An antibody Fv against a Fis-type helix-turn-helix protein

A phenylalanine stood at the start of a target strand, just beyond a helix, and in the starting model side chains from both antibody domains gathered around it. The target was a Fis-type helix-turn-helix protein, possibly just one domain of it. All structures and effects on binding here were computational predictions, and none was measured.

Target sequence: MILDKYDRILLDALLQNGRASFAQLAKLVNLSAPAVAERVAKLEASGVITGYEAKVDLSKVGLPIQCIIELRMGSHGNQQAYDDLWKIPELIQCHRVTGDPCVIMRAAVDSMPHLEDLINRIAQFGFSKTSIVLSTAVERSLPSGHLVPQGRQESTKERKPLKARADA

Starting Fv: VH: QVQLQQSGAELVRPGTSVKVSCKASGYTFTSKNIQWIKQRPGQGLEWIGVINPNNGNIDYNANFKGKATLTADKSSSIVYMQLSSLTSDDSAVYFCARGSEKSYYAFAYWGQGTTLTVSS VL: DVVMTQTPLSLPVSLGDQASISCSSSQSLVEFPGLTNLHWYLQKPGQSPKLLIYKVSRRASGVPDRFSGSGSGTYFTLKISRVEAEDLGVYFCSQAVQQQITFGGGTKLEIK

Co-folded model of the target and the binder:
Amino acid sequence: MILDKYDRILLDALLQNGRASFAQLAKLVNLSAPAVAERVAKLEASGVITGYEAKVDLSKVGLPIQCIIELRMGSHGNQQAYDDLWKIPELIQCHRVTGDPCVIMRAAVDSMPHLEDLINRIAQFGFSKTSIVLSTAVERSLPSGHLVPQGRQESTKERKPLKARADA
Amino acid sequence: QVQLQQSGAELVRPGTSVKVSCKASGYTFTSKNIQWIKQRPGQGLEWIGVINPNNGNIDYNANFKGKATLTADKSSSIVYMQLSSLTSDDSAVYFCARGSEKSYYAFAYWGQGTTLTVSS
Amino acid sequence: DVVMTQTPLSLPVSLGDQASISCSSSQSLVEFPGLTNLHWYLQKPGQSPKLLIYKVSRRASGVPDRFSGSGSGTYFTLKISRVEAEDLGVYFCSQAVQQQITFGGGTKLEIK
Repeated sequence: MILDKYDRILLDALLQNGRASFAQLAKLVNLSAPAVAERVAKLEASGVITGYEAKVDLSKVGLPIQCIIELRMGSHGNQQAYDDLWKIPELIQCHRVTGDPCVIMRAAVDSMPHLEDLINRIAQFGFSKTSIVLSTAVERSLPSGHLVPQGRQESTKERKPLKARADA
Repeated sequence: QVQLQQSGAELVRPGTSVKVSCKASGYTFTSKNIQWIKQRPGQGLEWIGVINPNNGNIDYNANFKGKATLTADKSSSIVYMQLSSLTSDDSAVYFCARGSEKSYYAFAYWGQGTTLTVSS
Repeated sequence: DVVMTQTPLSLPVSLGDQASISCSSSQSLVEFPGLTNLHWYLQKPGQSPKLLIYKVSRRASGVPDRFSGSGSGTYFTLKISRVEAEDLGVYFCSQAVQQQITFGGGTKLEIK
């Protein structure tokens, strides 16, 4: 599916507020609510929009500790080991990666003793390295400006050529 | 009670292979990995590798790749270590071991050891 | 590759003495603040190693409180407050970082 300017604006708005009504979205793009509903339905049917879900503050649901776990597994390509690893309930993201670690994972736990128990269970799959997340500075669904570039917004009538920066 | 029972002493010739066994009891065999450790006379301990008896995942110390082969038999609760192309440097006591409930890499349970003598 | 160095190689004692055994590593054994993968074992003659202390300072089940461990980063100590005959043997430290498990070379605790 090819996204036009309306599709990009609607998708960007839904990324900010998944509960936006078709009437709210229609005002953003100057289209009728039925036209917006048809466009959103096509985004869903095509698989551009894969679903809707609540965003949760993990600390407010008893999971104040997040960590990044790098795992190197022996016997690369052992699918049963990966299948068993994915069943660990504390894991909220799992990525098979290139390079020395086989898997990089994000987990959420309720306490330091819980983290120690999790790491002990993961150690049965290989050697791990765990980093505790101190803060999350940026969390976006897409790169900034990918759907609606800032350079397309109306600017003042005064323009001045800008040179590219020449330093590194 | 957790117990690791190893096979008996072996006297073998250079260039042959040997298979050492470690029978686990007193816990769910597939729930914990089994480690193998080498100790030459009057020397320290050397980690050989580990096998997960549930899924067959294995990790070897690089010094033992091609020397040691680990396998597990779920039906008998036995882990095997095969050593190939034996030389006098392979003469040692070999232990199987298991981690504790609180620390995977702290070996709380050890087999009694299997003495291997490679002699011409 | 993490190198574990134990000192002394041999420690002659009289029964009732205090004993102290050191283990150092070529790099930090800290996984994260509050978790360091450094363990201690005792091997008596003709026996398998026995876990004494795990994660620096935690006594394994059944280990008397005369055994204590301490240290951080790259330097660790096992102390025995009053040596008993059953404490004689070779002590090993171990670590599990850098995708391998390595042991110290051992310290023999023996009677003068």

Numbering ran sequentially along each chain, without an antibody numbering scheme. Residues marked VH or VL belong to the binder, and all others to the target. The phenylalanine was Phe127, met by VH Trp47, VH Tyr105, VL Gln99 and VL Ile101. Nearby, VL Lys55 and VL Arg58 formed salt bridges with Glu116. The starting Fv served as the current lead until a variant displaced it.

The first variant, VL Glu31Ser with VL Phe32Tyr, was predicted to bind worse. In CDR-L1, VL Glu31 had hydrogen-bonded to Thr130, which the shorter serine only grazed. The tyrosine kept the phenylalanine's packing against Met112, Leu115, Ile119 and Ile132 but lost Thr130. A hydroxyl may have suited that hydrophobic patch poorly, though the two mutations were not separated.

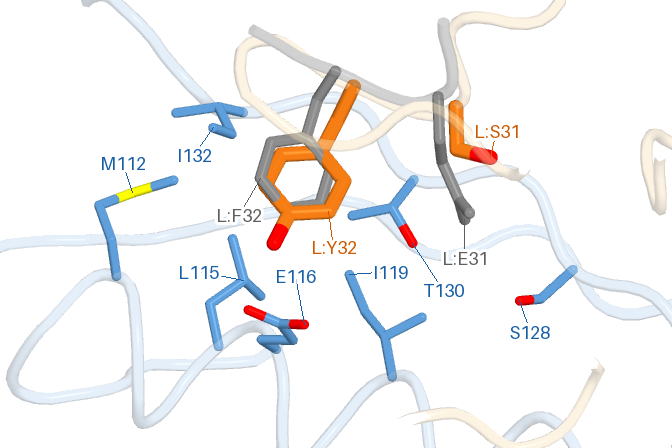
VL Glu31Ser and VL Phe32Tyr near Met112, Ile119, Thr130 and Ile132, with old side chains in gray, new ones in orange and target residues in blue. Dashes in these pictures mark polar contacts in a single prediction; only those that persist from model to model count as bonds in the text.

VH Ile58Val with VH Lys102Asn gave a far poorer predicted binder, for which no reliable pose emerged. VH Ile58 in CDR-H2 had made a backbone-to-backbone hydrogen bond with Ser75, and VH Lys102 in CDR-H3 had only brushed Glu116 and Asn120. Those contacts did not explain so large a drop.

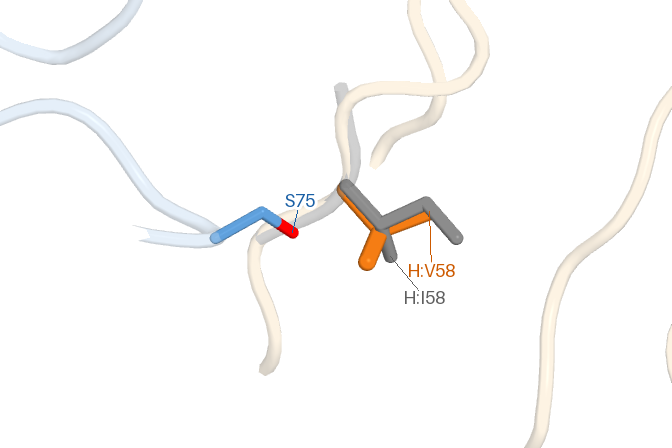
VH Ile58Val beside Ser75, with the variant laid onto the earlier design's pose.

With VH Lys32Ser and VH Tyr105Ala, predicted binding was weaker. Position 32 in CDR-H1 made only glancing contact with Gln124 either way. VH Tyr105 in CDR-H3, however, had packed against Ala123 and Phe127 and hydrogen-bonded to the Gly126 backbone, whereas alanine held no stable contact. VL Ile101 also came away from Phe127. Removing the ring was the likelier cause, since a methyl group could cover little of that surface.

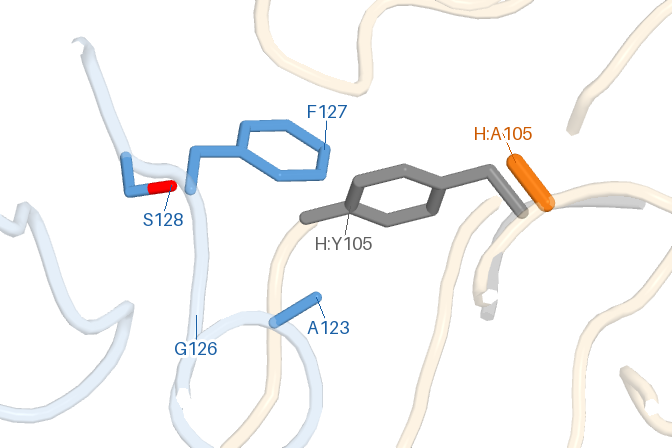
VH Tyr105Ala near Ala123, Gly126 and Phe127.

VH Asn57Trp was predicted to improve binding. The CDR-H2 asparagine had offered a hydrogen bond to the Phe125 backbone. Tryptophan bonded to the Met73 backbone instead and packed against Met73, Gln124, Phe125 and Gly126. Its broad indole probably helped by bridging the target's loop and helix end while still offering a hydrogen-bond donor. This variant became the current lead.

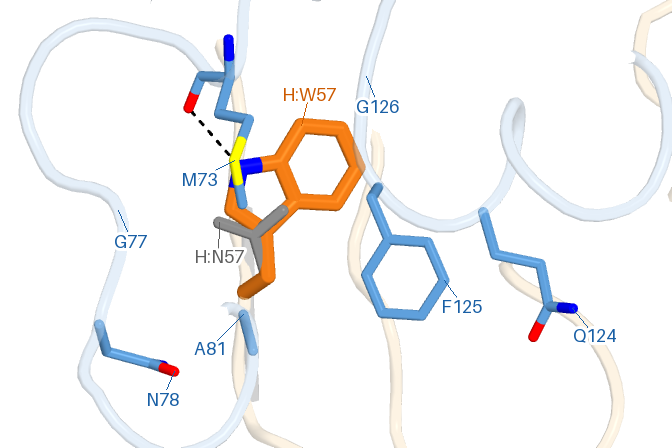
VH Asn57Trp among Met73, Gln124, Phe125 and Gly126.

The pair VH Tyr105Phe and VL Val97Gly was predicted to bind better. Phenylalanine preserved the packing on Ala123 and Phe127 while giving up the tyrosine's hydrogen bonds to the backbone of Ala123 and Gly126, which suggested that the ring mattered more than the hydroxyl. In CDR-L3, valine had made no lasting contact, and glycine just reached Ser128. The contacts did not account for the gain, and neither mutation could be credited alone. Both joined VH Trp57 in the current lead.

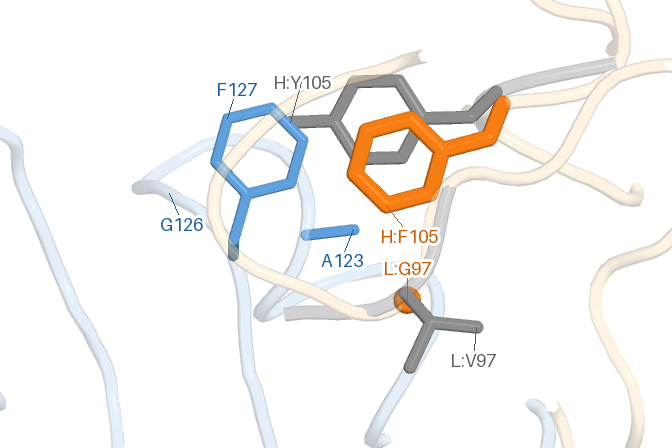
VH Tyr105Phe and VL Val97Gly, with Ala123, Gly126 and Phe127.

VL Gln99Leu was predicted to be harmful. The CDR-L3 glutamine had both packed against Arg72 and hydrogen-bonded to it, and leucine retained only the packing. VL Phe32 also lost its hold on Thr130. A hydrocarbon side chain probably made a poor neighbor for the charged arginine, which an amide could accept a hydrogen bond from.

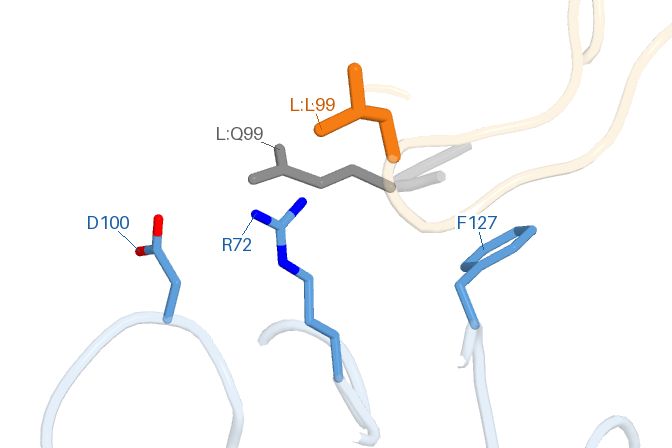
VL Gln99Leu near Arg72, Asp100 and Phe127.

VL Glu31Asp left predicted binding about the same. Glutamate had packed on Thr130 and hydrogen-bonded to its side chain and backbone, while aspartate, shorter by a methylene, had no consistent target contact. Those bonds apparently added little, perhaps because water could replace them. The current lead kept glutamate.

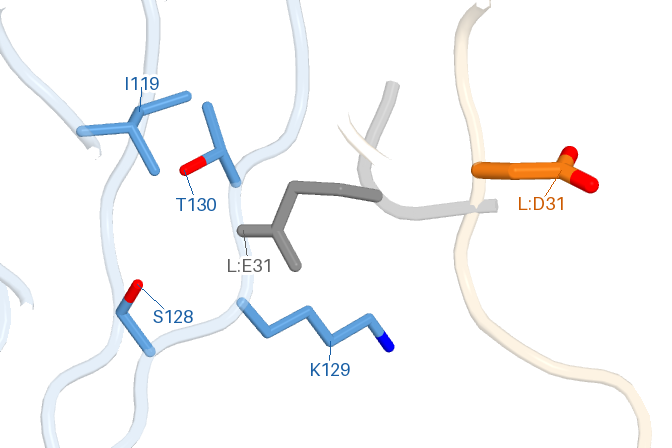
VL Glu31Asp beside Ser128, Lys129 and Thr130.

Combining VH Phe105Pro with VL Glu31Asp was predicted to impair binding. The aspartate reached the Thr130 backbone this time, but proline gave up the packing on Ala123 and Phe127, and neighboring VH Tyr104 lost its backbone hydrogen bond to Asn120. Since the aspartate alone had been neutral, proline was the probable cause, removing the aromatic ring and perhaps distorting CDR-H3.

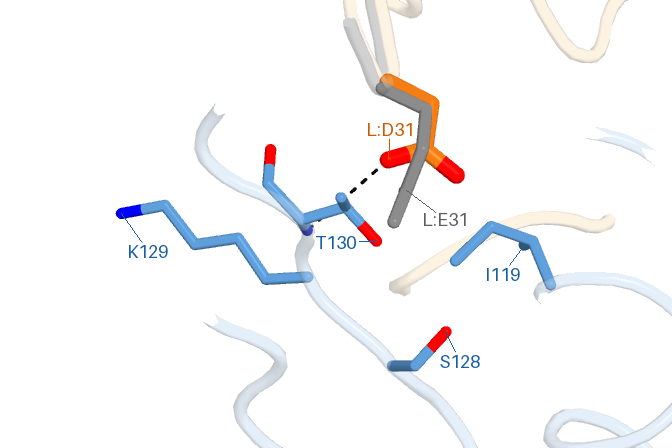
VL Glu31Asp from this paired variant, near Ser128, Lys129 and Thr130.

VH Asp59Tyr with VL Phe32Val was predicted to be harmless, without being helpful. In CDR-H2, tyrosine packed against Met73, Gly74 and Phe127, which aspartate had only skimmed. The smaller valine stayed on Thr130 and Ile132 but let go of Met112 and Leu115. Either a gain offset a loss or neither change mattered much. The current lead stood.

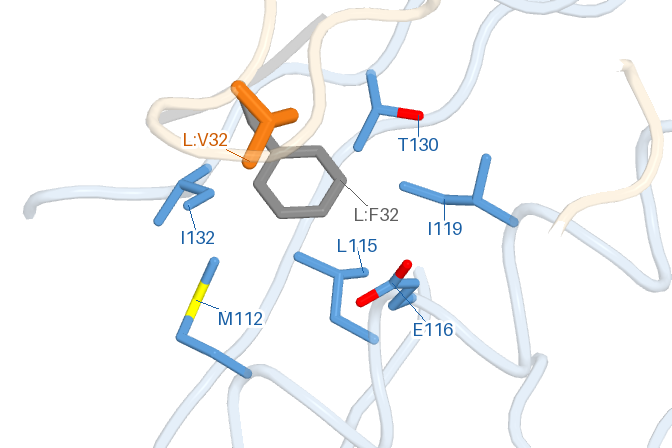
VL Phe32Val facing Met112, Leu115, Thr130 and Ile132.

For VL Glu31Tyr, predicted binding was essentially unchanged. The glutamate's hydrogen bonds to Thr130 disappeared, and the ring rested only lightly against Ile119 and Thr130. As with aspartate, the position seemed to tolerate losing its polar contacts. The mutation was not kept.

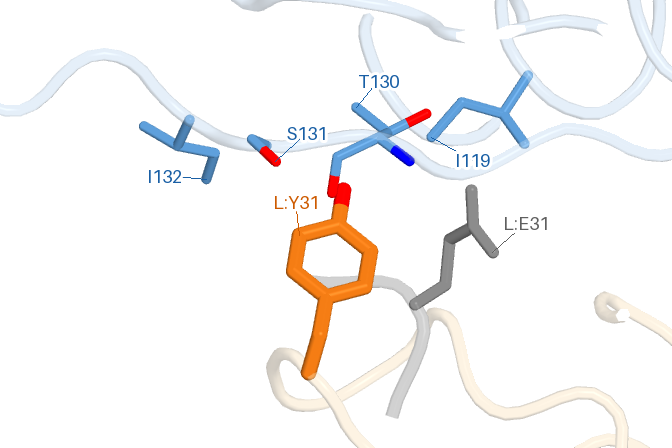
VL Glu31Tyr near Ile119, Thr130 and Ile132, with the old binder laid onto the new pose.

VH Tyr104Ser with VL Pro33Phe was predicted to bind about as well as the current lead. Serine kept the backbone hydrogen bond to Asn120 and traded the tyrosine's packing on Ala123 and Gln124 for further hydrogen bonds to Asn120 and Gln124. VL position 33 remained at the fringe, near Met112. This polar helix face appeared to accept a small polar residue in place of a ring. Neither mutation was carried forward.

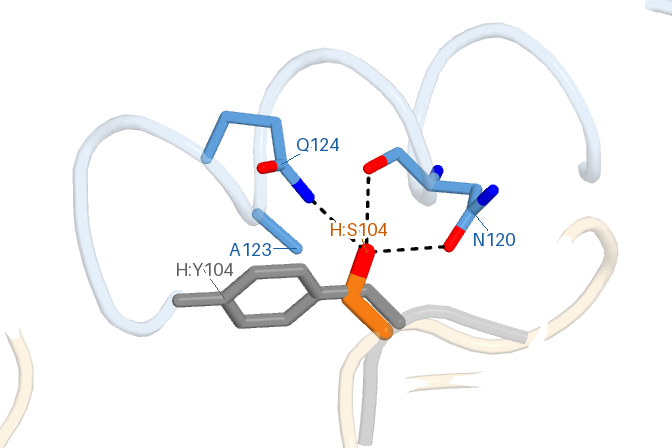
VH Tyr104Ser beside Asn120, Ala123 and Gln124.

VH Trp57Lys with VH Tyr104Gln made a poorer predicted binder. Glutamine preserved the backbone bond to Asn120 and the packing on Ala123 and Gln124. Lysine still touched Met73 and found Ser75 and Gly77, but it lost the tryptophan's bond to the Met73 backbone and its packing on Asn78, Ala81, Phe125 and Gly126. The likelier cost lay there, as a slender charged chain could not cover the same surface as an indole.

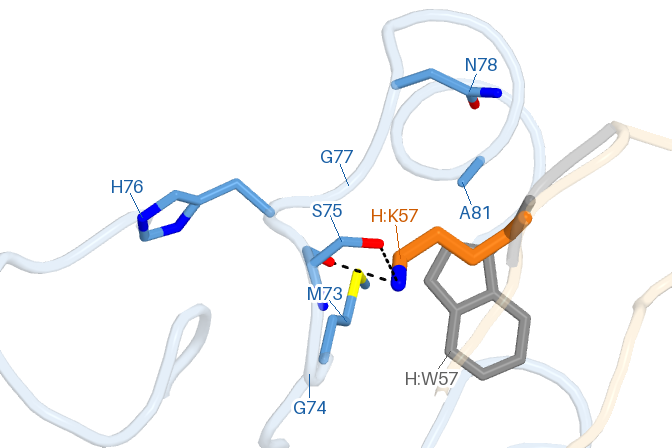
VH Trp57Lys near Met73, Ser75, Gly77, Asn78 and Ala81.

When VH Phe105Pro was paired with VL Glu31Trp, predicted binding was far weaker. No dependable pose was found, so new contacts could not be read. The mutations removed the ring on Ala123 and Phe127 and the carboxylate at Thr130. Proline had already been suspect, and the bulky tryptophan may have added to the damage, but it was never tried alone.

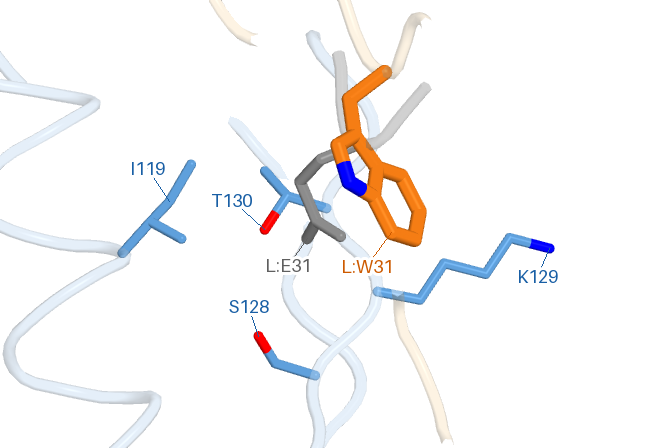
VL Glu31Trp with Ile119, Ser128, Lys129 and Thr130.

VH Ser31Asn with VH Tyr104Gln was predicted to be helpful. Position 31 in CDR-H1 only brushed Gln124 before and after. Glutamine kept the backbone bond to Asn120 and the packing on Ala123, but no longer packed on Gln124. Around it, VH Asn33 moved its hydrogen bond from the Gln124 backbone to that of Ala123, while VH Asn55 bonded to the Gln124 backbone and packed on Phe125. A closer fit around the helix end may have explained the gain, though neither mutation was isolated. The result also pointed to lysine as the problem in the earlier glutamine variant. Both mutations entered the current lead.

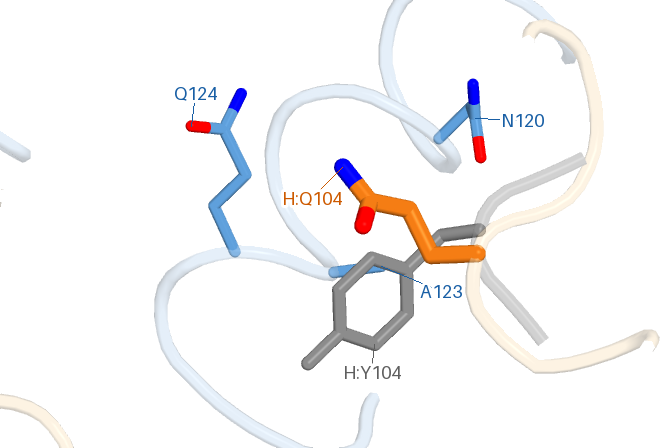
VH Tyr104Gln beside Asn120, Ala123 and Gln124.

VH Asn52Thr made no appreciable difference to predicted binding. The CDR-H2 asparagine had hardly met Gln124, whereas threonine packed against it and hydrogen-bonded to its backbone. The added contact may have been redundant, since VH Asn55 already engaged that backbone. It was not adopted.

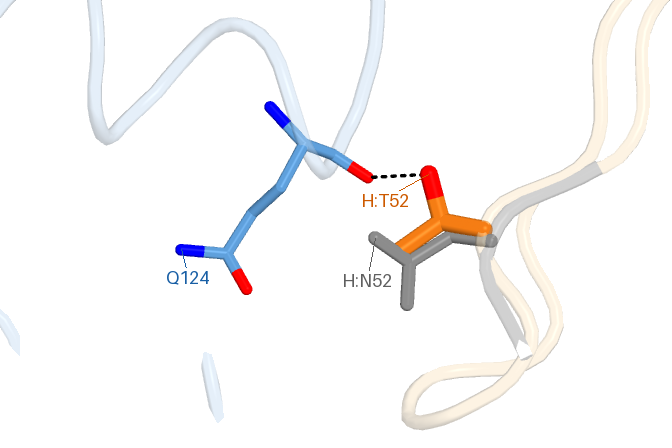
VH Asn52Thr next to Gln124.

The CDR-H2 pair VH Asn55Asp and VH Gly56Asn was predicted to bind worse. Aspartate lost the contacts with Gln124 and Phe125 and sat by Asn78, Gln80 and Ala81, close to the like charge of Asp84. Replacing glycine cost that position its backbone hydrogen bond to Asn78. VH Trp57 also lost its Met73 backbone bond and its packing on Phe127. Charge repulsion, a less accommodating loop backbone, or both could have been responsible.

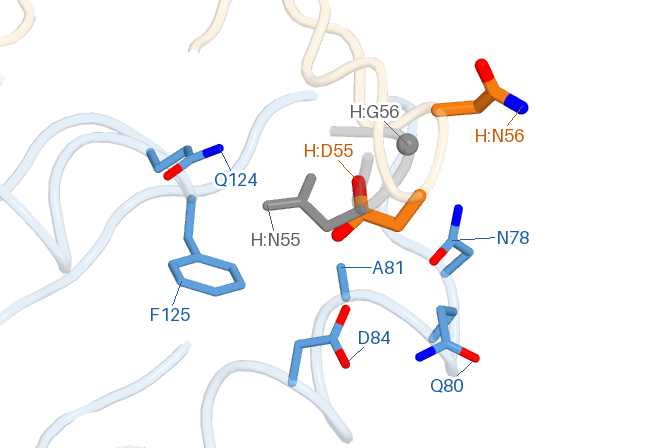
VH Asn55Asp and VH Gly56Asn near Asn78, Ala81, Asp84, Gln124 and Phe125.

VL Phe32Val on its own was predicted to be harmless. Valine again kept Thr130 and Ile132 while releasing Met112 and Leu115, and VL Glu31 lost its hydrogen bond and packing with the Thr130 side chain. A smaller hydrophobic residue seemed sufficient here, but it offered no advantage, so phenylalanine stayed.

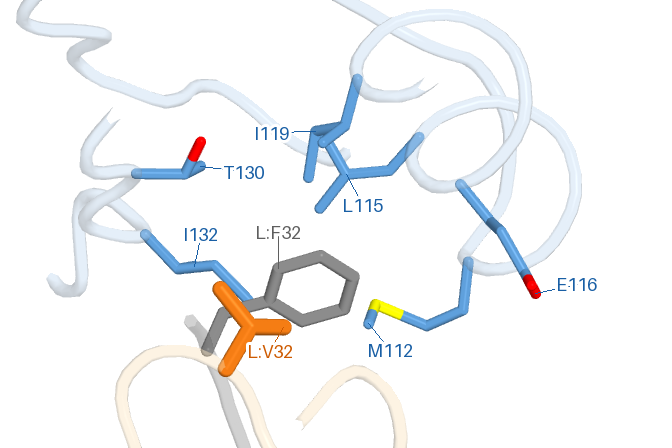
VL Phe32Val as a single mutation, facing Met112, Leu115, Thr130 and Ile132.

The best design overall carried VH Ser31Asn, VH Asn57Trp, VH Tyr104Gln, VH Tyr105Phe and VL Val97Gly. It was predicted to bind far better than the starting Fv, and its interface was modelled with confidence.

Final Fv: VH: QVQLQQSGAELVRPGTSVKVSCKASGYTFTNKNIQWIKQRPGQGLEWIGVINPNNGWIDYNANFKGKATLTADKSSSIVYMQLSSLTSDDSAVYFCARGSEKSQFAFAYWGQGTTLTVSS VL: DVVMTQTPLSLPVSLGDQASISCSSSQSLVEFPGLTNLHWYLQKPGQSPKLLIYKVSRRASGVPDRFSGSGSGTYFTLKISRVEAEDLGVYFCSQAGQQQITFGGGTKLEIK

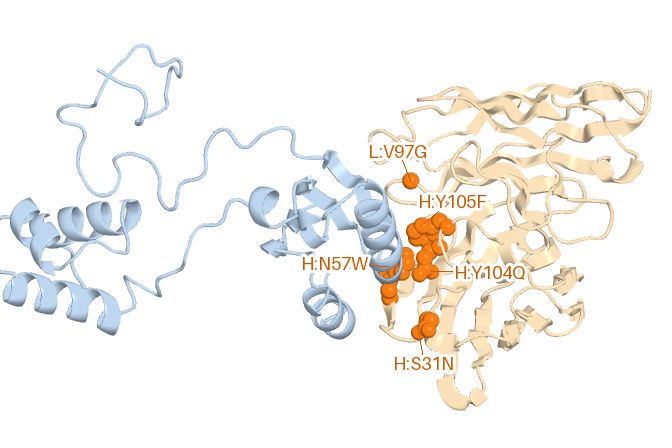
The whole final complex, with the target in pale blue, the binder in pale orange and side chains that differ from the start as orange spheres.

The predictions favored aromatic coverage of the stretch from Ala123 to Phe127: tryptophan at VH 57, reaching across to Met73, and phenylalanine at VH 105, with VH Trp47 and VL Ile101 also enclosing Phe127. Around that core they favored neutral polar residues, namely VH Asn33 and VH Asn55 against the helix-end backbone, VH Gln104 with its backbone bonded to Asn120, and VL Gln99 beside Arg72. VL 32 suited a hydrophobic residue, large or small, whereas VL 31 accepted aspartate or tyrosine in place of glutamate. The salt bridges from VL Lys55 and VL Arg58 to Glu116 persisted but were never tested by mutation.

The predictions argued against leucine at VL 99 and, on evidence from paired mutations, against alanine or proline at VH 105, lysine at VH 57, and an acid at VH 55 near Asp84 together with loss of VH Gly56. They also disfavored the pairs VL Glu31Ser with VL Phe32Tyr and, strongly, VH Ile58Val with VH Lys102Asn.